# Side-chain substitutions in a minibinder against phosphopantetheine adenylyltransferase

The target was phosphopantetheine adenylyltransferase, an enzyme of coenzyme A biosynthesis, from an Actinomycetota bacterium. The site comprised an exposed β-strand, the helices beside it and the adjoining loops.

Target sequence: MLKAVCPGTFDPITNGHVDVINRAAELYDEVFVGVTTKSDKNLLFDAEERIKMVEEAVGDNPKIQVKSFDSLVVKFARENGANIIIRGLRAVSDFEHEFQMAQLNKKLADEVETMFVMANARFAYLSSSAVKEIAQFSGDVSSLVPQSVELKLKSRYARAQ

Starting binder, 78 residues: MEIELNEEEFFEVAREVLKEQSGGSESPEEILEQAEKMLEFLRKYRASAYYDPERRELILRVSPSGSSGNPLSPKPSQ

Folding the sequences together gives this model.
């Protein structure tokens, strides 16, 4: 049985994230989507909100489980019996940083490897930060995020007015 | 059905994928520079590259170094 983890902050989850998670589920028998609760920055949504949005976004796929973690990604992988960390890469990604983190994780847990999937072109520009900026100025994010996330963004920024 | 790529094949595929992802927002020179950096990092970190023809997708793997002592560590493409 092949198990993988898809870690992230998901503040919020985007259609680009969903694409990578679904691809992981095509490649592996079980996928654990890890929502980090460890935060060093100002996030729009708290951990409970982010977990719920991820659960709703990935739906009822029996291969996918959503869990929170506040540890190193390799520890999260080990706790779930996963030997693969899957991350999406985009043209605008910092490749050096991504490869450095992959190598560091390998040094910390040499049985865990990182697999990068180059993002689909239609999601290449898509990030949680970009989504939040668009939504903050009342832009249309309906094609960029799951419907539940769109509703959460509209609600959050309506209250801030 | 991932197909493992050698460095030259990887470079050509990476250029094509990066060009598609940029959507024309980056010059050919910028795409080339990014592909060269990816190849450099693939070598530095000893990553393997694979192509998935069904999804038209480049996949990179940073496998365990061999600190486990097992060169036969699982290779999903096998």
């Amino acid at each position: 049985m092949l198990k993988a983890v898809c870690p992230g902050t998901f503040d919020p989850i985007t259609n680009g994230h969903v694409d990578v998670i679904n691809r992981a589920a095509e490649l592996y028998d079980e996928v654990f989507v890890g929502v980090t609760t460890k935060s060093d920055k100002n996030l729009l949504f708290d951990a409970e909100e982010r977990i719920k949005m991820v659960e709703e976004a990935v739906g009822d796929n029996p291969k996918i489980q959503v869990k929170s973690f506040d540890s190193l990604v390799v520890k999260f992988a080990r706790e779930n019996g996963a030997n693969i960390i899957i991350r999406g890469l985009r043209a605008v990604s910092d490749f050096e940083h991504e490869f450095q983190m992959a190598q560091l994780n390998k040094k910390l847990a040499d049985e865990v490897e990182t697999m990068f999937v180059m993002a689909n072109a239609r999601f290449a520009y898509l990030s949680s930060s970009a989504v939040k900026e668009i939504a903050q100025f009342s832009g249309d994010v309906s094609s960029l995020v799951p419907q539940s996330v769109e509703l959460k963004l509209k609600s959050r920024y309506a209250r801030a007015q | 059905m991932e197909i493992e790529l050698n460095e030259e094949e990887f470079f050509e595929v990476a250029r094509e994928v990066l060009k598609e992802q940029s959507g024309g927002s980056e010059s050919p020179e910028e795409i080339l520079e990014q592909a060269e950096k990816m190849l450099e990092f693939l070598r530095k970190y000893r990553a393997s590259a694979y192509y998935d023809p069904e999804r038209r997708e480049l996949i990179l793997r940073v496998s365990p170094s061999g600190s486990s002592g097992n060169p036969l560590s699982p290779k999903p493409s096998q």

The binder's second strand paired with the target's strand at Thr114, Phe116 and Met118, while its second helix lay against the target's Phe95 and Phe99. Each candidate carried one substitution in the binder and was compared with the working design, the best obtained up to that point. All structures and effects on binding described here were computed, and none was measured experimentally.

## 1. Y45F

Tyr45, in the binder's second helix, rested against the target's Phe99, Gln100 and Gln103. Y45F left computed binding essentially unchanged and was not adopted. Phenylalanine kept these neighbours and added a backbone hydrogen bond to Gln103, suggesting that the hydroxyl contributed little.

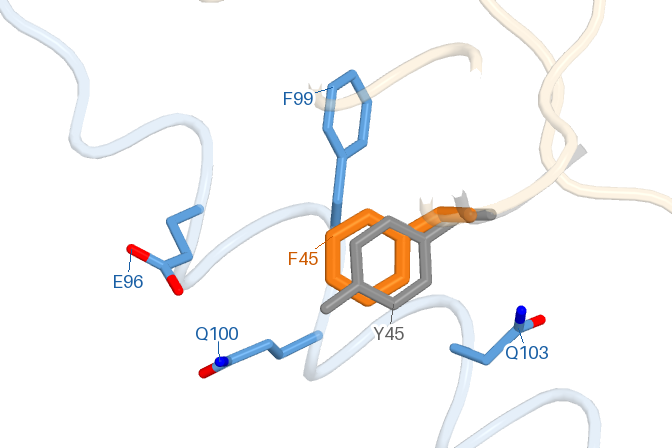
Y45F beside target Glu96, Phe99, Gln100 and Gln103, with the old side chain gray, the new one orange and target residues blue, as in all close-ups. The close-ups each come from a single predicted structure, whose polar contacts are dashed; the text counts only contacts that most of the models share.

## 2. L60S

L60S replaced a second-strand leucine that touched the target's Phe99 and Phe116 and paired with the Phe116 backbone. The calculation disfavored it, and the complex could not be modelled reliably. A small polar side chain probably left this hydrophobic patch unfilled.

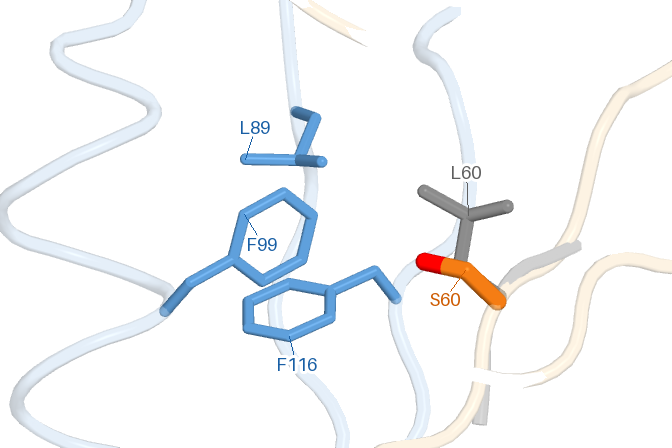
L60S with target Leu89, Phe99 and Phe116.

## 3. Q21R

Gln21, in the first helix, touched only the target's Ala124. With Q21R, computed binding went up, and the candidate became the working design. Arginine hydrogen-bonded to the target backbone at Arg90 and Ala119, lay against Arg90, Met118 and Ala124, and made a backbone hydrogen bond to Tyr125. Its length and guanidinium donors probably let it reach carbonyls that glutamine could not.

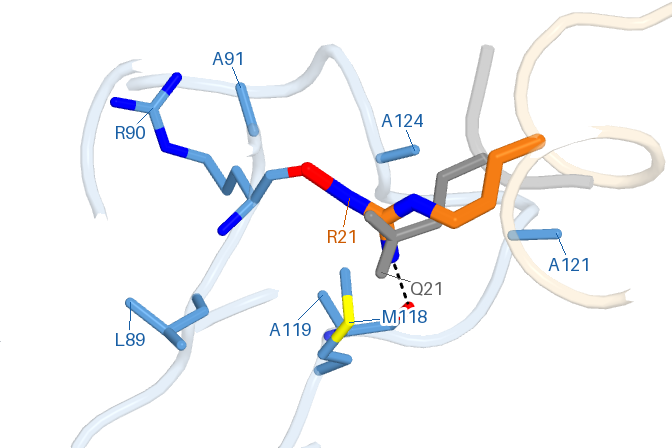
Q21R near target Arg90, Met118, Ala119 and Ala124.

## 4. R55A

R55A truncated a loop arginine that formed a salt bridge with the target's Glu26 while lying against the like-charged Arg23. This candidate came out behind in the prediction. Alanine only grazed the target's Leu27, and the lost salt bridge probably outweighed any relief of repulsion.

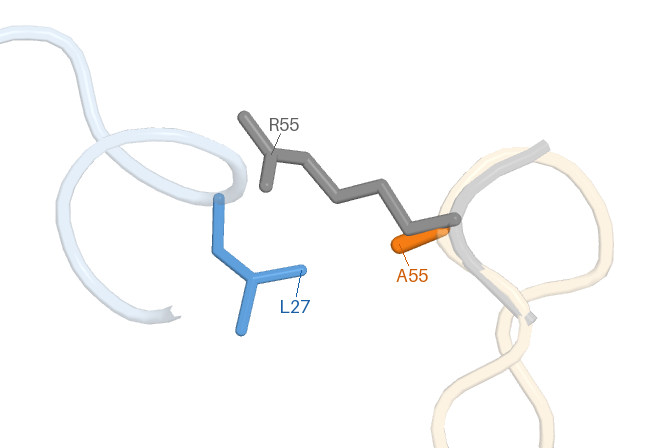
R55A and target Leu27, with the old binder superposed on the new pose.

## 5. R55F

R55F put an aromatic ring in place of the same arginine, next to the target's Arg23 and Glu26. By the model, it was less likely to bind. The ring touched both residues but could not form a salt bridge, and the binder's Glu2 and Asp52 lost theirs to Arg23. Bulk apparently could not replace charge.

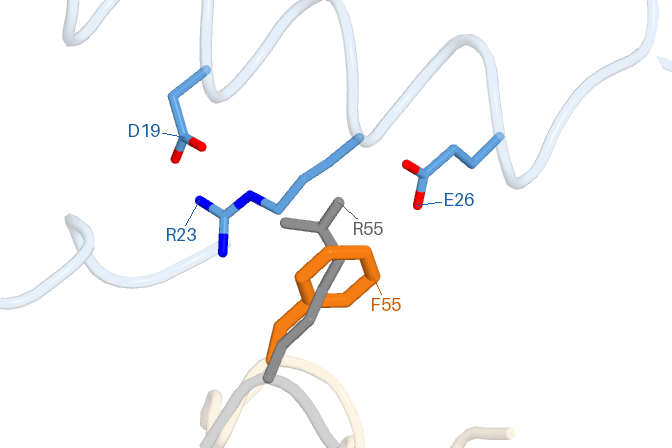
R55F with target Asp19, Arg23 and Glu26.

## 6. S63T

Ser63, in the loop after the second strand, made a backbone hydrogen bond to the target's Lys106. Computed binding went down with S63T. That bond survived, and although the distant salt bridges from binder Glu2 and Asp52 to target Arg23 disappeared, nothing local explained the decline.

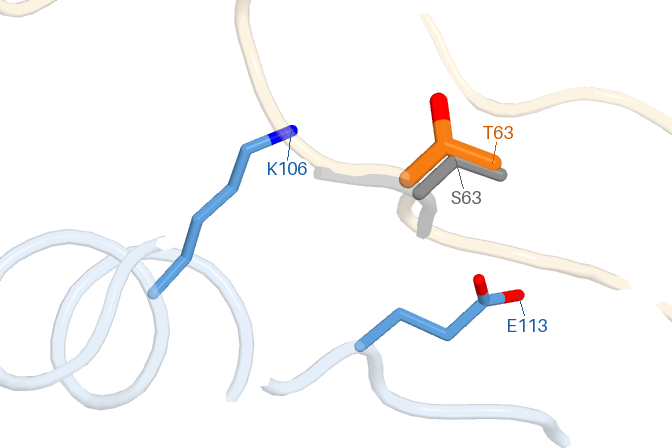
S63T between target Lys106 and Glu113.

## 7. R21V

R21V replaced the arginine that bonded to the target backbone at Arg90 and Ala119. The calculation disfavored the change. Valine touched the target's Ala124 and Tyr125 but had no side-chain donors, supporting the inference that this position benefited from reach and hydrogen bonding.

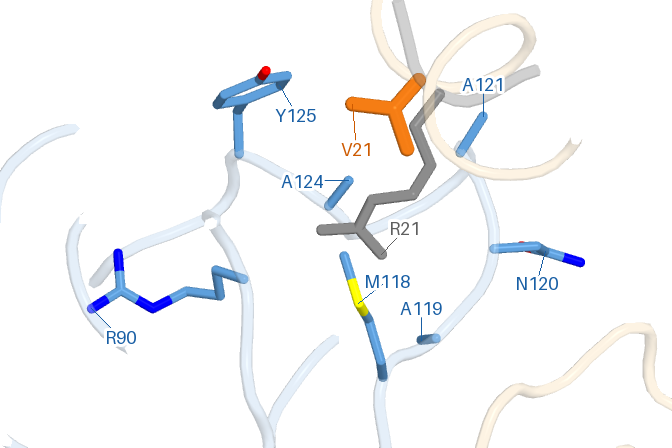
R21V near target Arg90, Ala119, Ala124 and Tyr125.

## 8. K37N

Lys37, in the second helix, made only glancing contact with the target's Val92. K37N fell behind in the prediction and gave no dependable model of the complex. So slight a contact did not explain this, although asparagine's low helix propensity may have contributed.

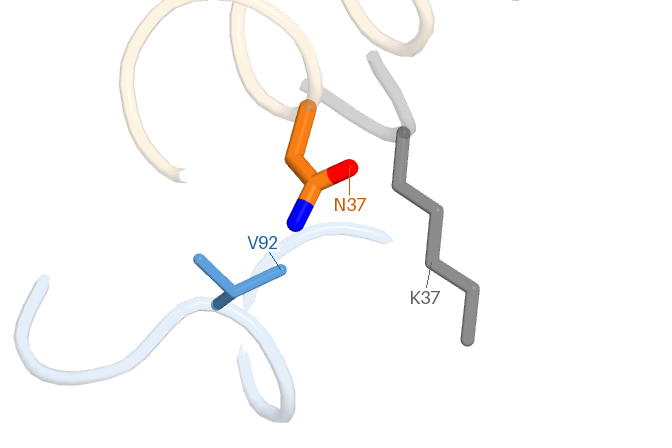
K37N beside target Val92.

## 9. V62I

Val62, in the second strand, sat against the target's Phe99 and Ala102 and paired with the Thr114 backbone. V62I raised computed binding sharply and was carried forward alongside Q21R. Isoleucine kept the same partners, while binder Lys37 settled against target Val92 and binder Pro64 against target Glu111. The extra methylene probably filled the hydrophobic space better while preserving the β-branching that suits a strand.

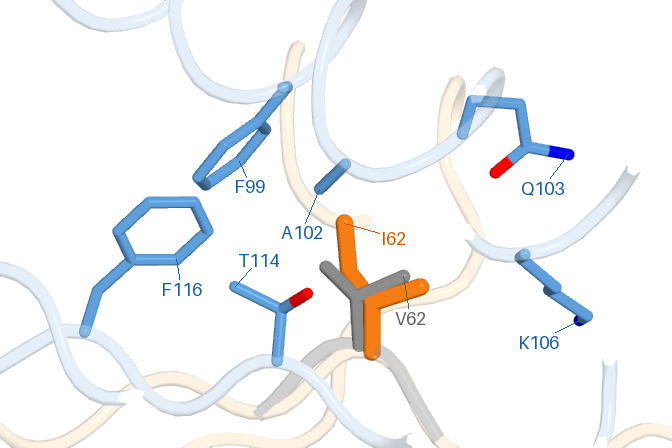
V62I among target Phe99, Ala102, Thr114 and Phe116.

## 10. S65D

The loop residue Ser65 hydrogen-bonded to the target's Asp110 through both backbone and side chain. S65D was strongly disfavored by the calculation. Aspartate held no persistent contact, and the binder's Ser63 lost its bond to target Lys106. Repulsion from Asp110 was a likely cause.

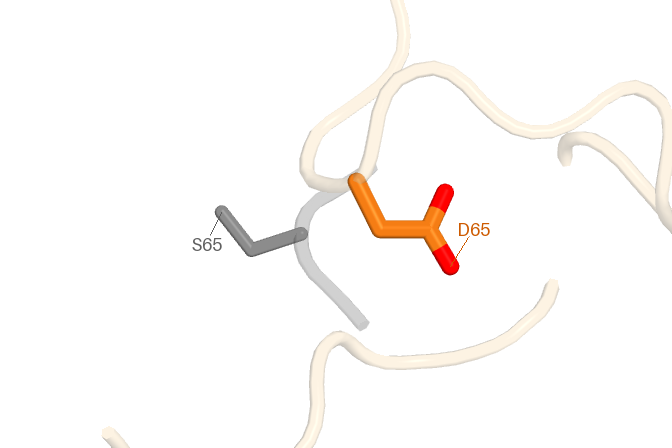
S65D, with the old binder superposed on the new pose.

## 11. R61Y

Arg61, in the second strand, formed a salt bridge with the target's Glu113, hydrogen-bonded to Tyr28 and lay against Met115. With R61Y, the binder was much less likely to bind, by the model. Only the Met115 contact remained, and the following binder loop lost its hold on Lys106 and Glu111. The charge pair had probably helped secure this end of the strand.

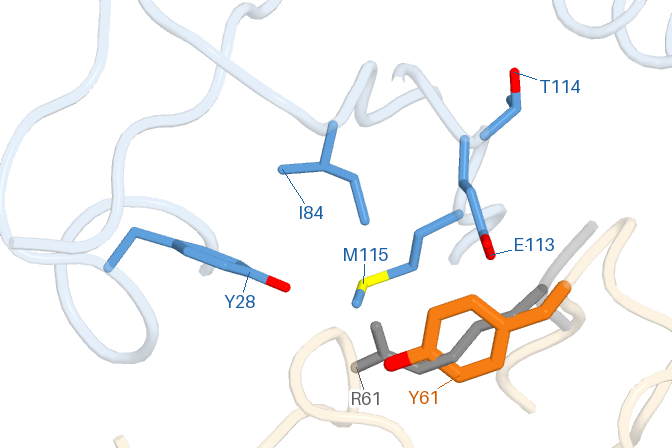
R61Y with target Tyr28, Glu113 and Met115.

## 12. Q34H

Q34H altered a second-helix glutamine that leaned on the target's Val92. It came out far behind in the prediction. Histidine still touched Val92, but the binder's Arg21 lost its bonds to the target's Arg90 and Ala119. The rigid ring may have disturbed that neighbouring arrangement.

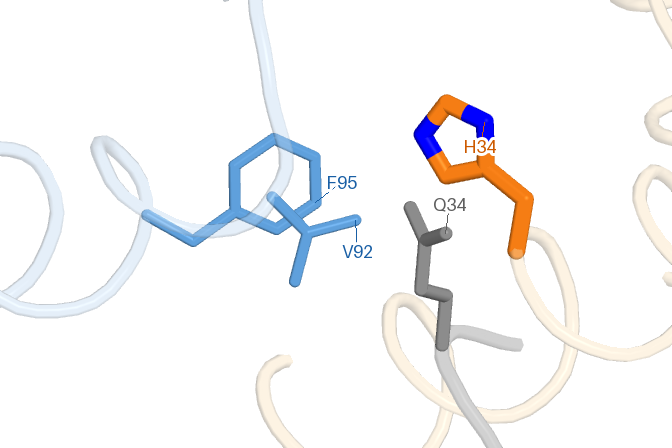
Q34H near target Val92 and Phe95.

## 13. I62F

I62F enlarged the strand residue that lay against the target's Phe99 and Ala102. Computed binding dropped steeply, and the binder could not be placed with confidence. A space that favored isoleucine over valine was probably too tight for a phenyl ring.

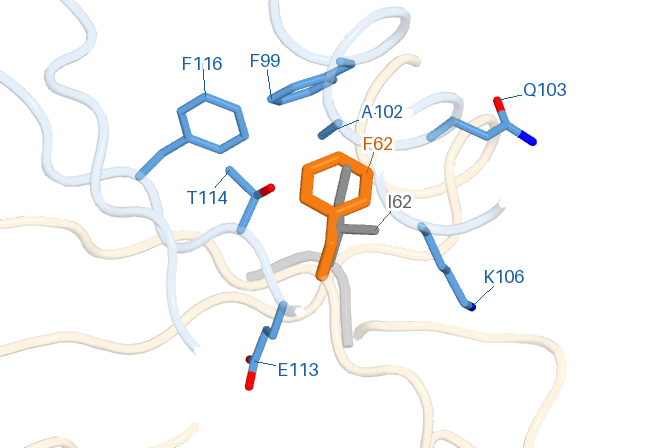
I62F among target Phe99, Ala102, Gln103 and Phe116.

## 14. E20W

Glu20, in the first helix, just brushed the target's Ala121. The calculation heavily disfavored E20W. Tryptophan found no lasting partner, the binder shifted, and its Arg21 lost the bonds to the target's Arg90 and Ala119. That displacement, rather than the loss of glutamate's own contact, was the likelier cost.

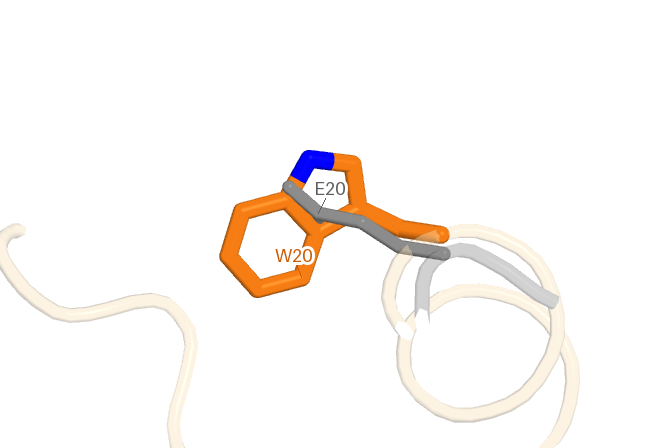
E20W, with the old binder superposed on the new pose.

## 15. S63R

By this stage the binder's Ser63 hydrogen-bonded to the target's Glu113 as well as Lys106. S63R came out level in the prediction and was not retained. Arginine kept the backbone bond to Lys106 and touched Glu113 without forming a salt bridge, which may explain why the added charge brought no gain.

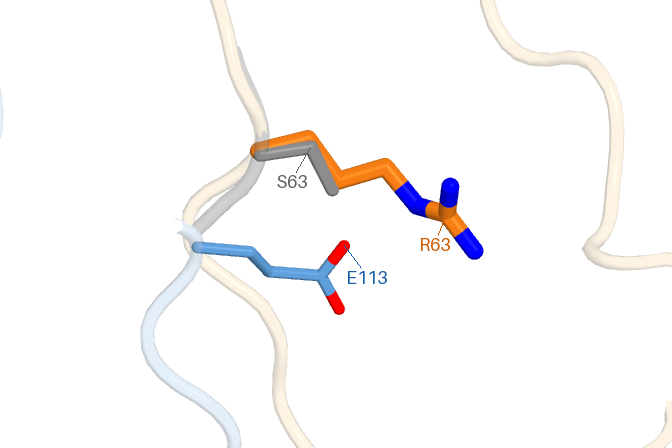
S63R beside target Glu113.

## 16. R55H

R55H exchanged the arginine bridging to the target's Glu26 for a shorter, largely neutral residue. Computed binding went down markedly, even though histidine hydrogen-bonded to the target's Arg23 and Glu26. As with alanine and phenylalanine, the salt bridge was gone, which again pointed to charge, although the contacts did not explain the size of this loss.

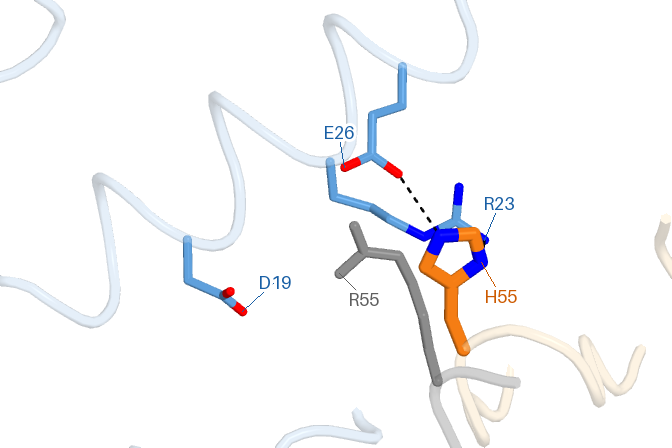
R55H with target Asp19, Arg23 and Glu26.

## 17. L60F

In the working design, Leu60 touched the target's Phe95, Phe99 and Phe116. L60F was favored by the calculation and joined Q21R and V62I. Phenylalanine kept those contacts and the strand pairing, and also reached the target's Leu89 and Met118. The ring probably filled a broad hydrophobic hollow, consistent with the earlier loss with serine.

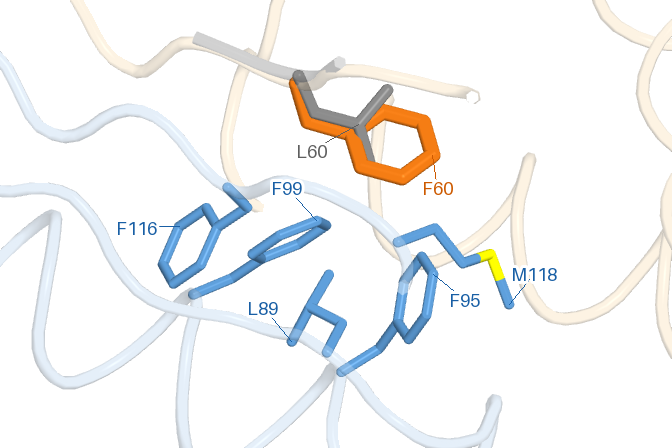
L60F among target Leu89, Phe95, Phe99, Phe116 and Met118.

## 18. P64K

The loop residue Pro64 nestled against the target's Asp110, Glu111 and Glu113. P64K made binding less likely, by the model. Lysine touched only Asp110 and formed no salt bridge, so proline's shape and rigidity seemed more useful here than a complementary charge.

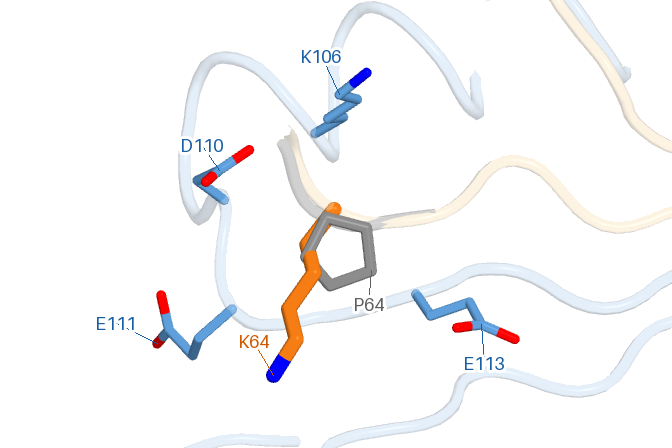
P64K near target Lys106, Asp110, Glu111 and Glu113.

## 19. L18R

Leu18, in the first helix, lightly touched the target's Val92 and Met118. L18R finished well behind in the prediction. Arginine only skimmed Met118, and the binder's Arg21 withdrew from the target's Met118 and Ala124. A charge in this hydrophobic setting may have unsettled the helix.

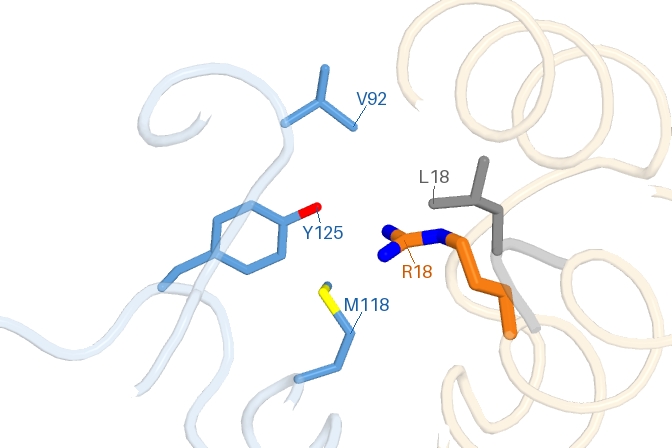
L18R with target Val92, Met118 and Tyr125.

## The final design and the preferences of the target

The best design combined Q21R, L60F and V62I. It came out far ahead of the starting binder in the prediction, with a confidently modelled interface.

Final sequence: MEIELNEEEFFEVAREVLKERSGGSESPEEILEQAEKMLEFLRKYRASAYYDPERRELIFRISPSGSSGNPLSPKPSQ

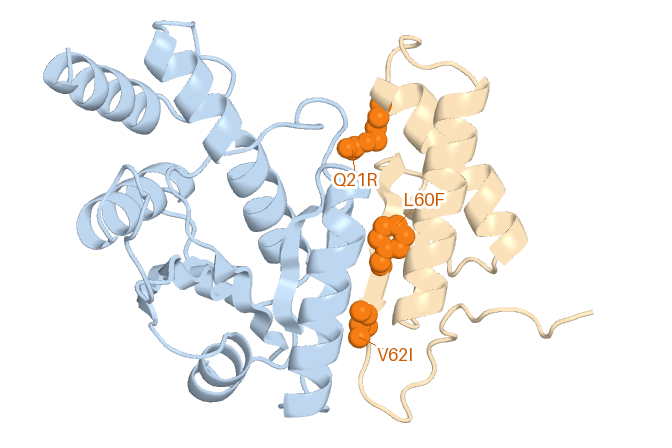
The final complex, with the target pale blue, the binder pale orange and the side chains that differ from the start as orange spheres.

The predictions favored a binder strand paired with the target's Thr114, Phe116 and Met118, with hydrophobic side chains sized to each space. Phenylalanine suited binder position 60, among the target's Leu89, Phe95, Phe99 and Phe116, whereas isoleucine suited the apparently tighter space at 62, beside Ala102. The binder's Met38, Phe41 and Leu42 covered the same face, and either tyrosine or phenylalanine served at 45.

Around this core, the calculation favored arginine at binder position 21 for the target's backbone at Arg90 and Ala119, at 55 for Glu26, and at 61 for Glu113. Along the target's acidic loop it preferred Pro64 and Ser65 in the binder, and accepted serine or arginine, but not threonine, at 63.

The changes to avoid, according to the predictions, were a small polar residue at 60, a phenyl ring at 62, an acid facing the target's Asp110, and the loss of any of those arginines. Lightly engaged helix positions were not free to vary either, since the substitutions tried at binder positions 18, 20, 34 and 37 all lowered computed binding.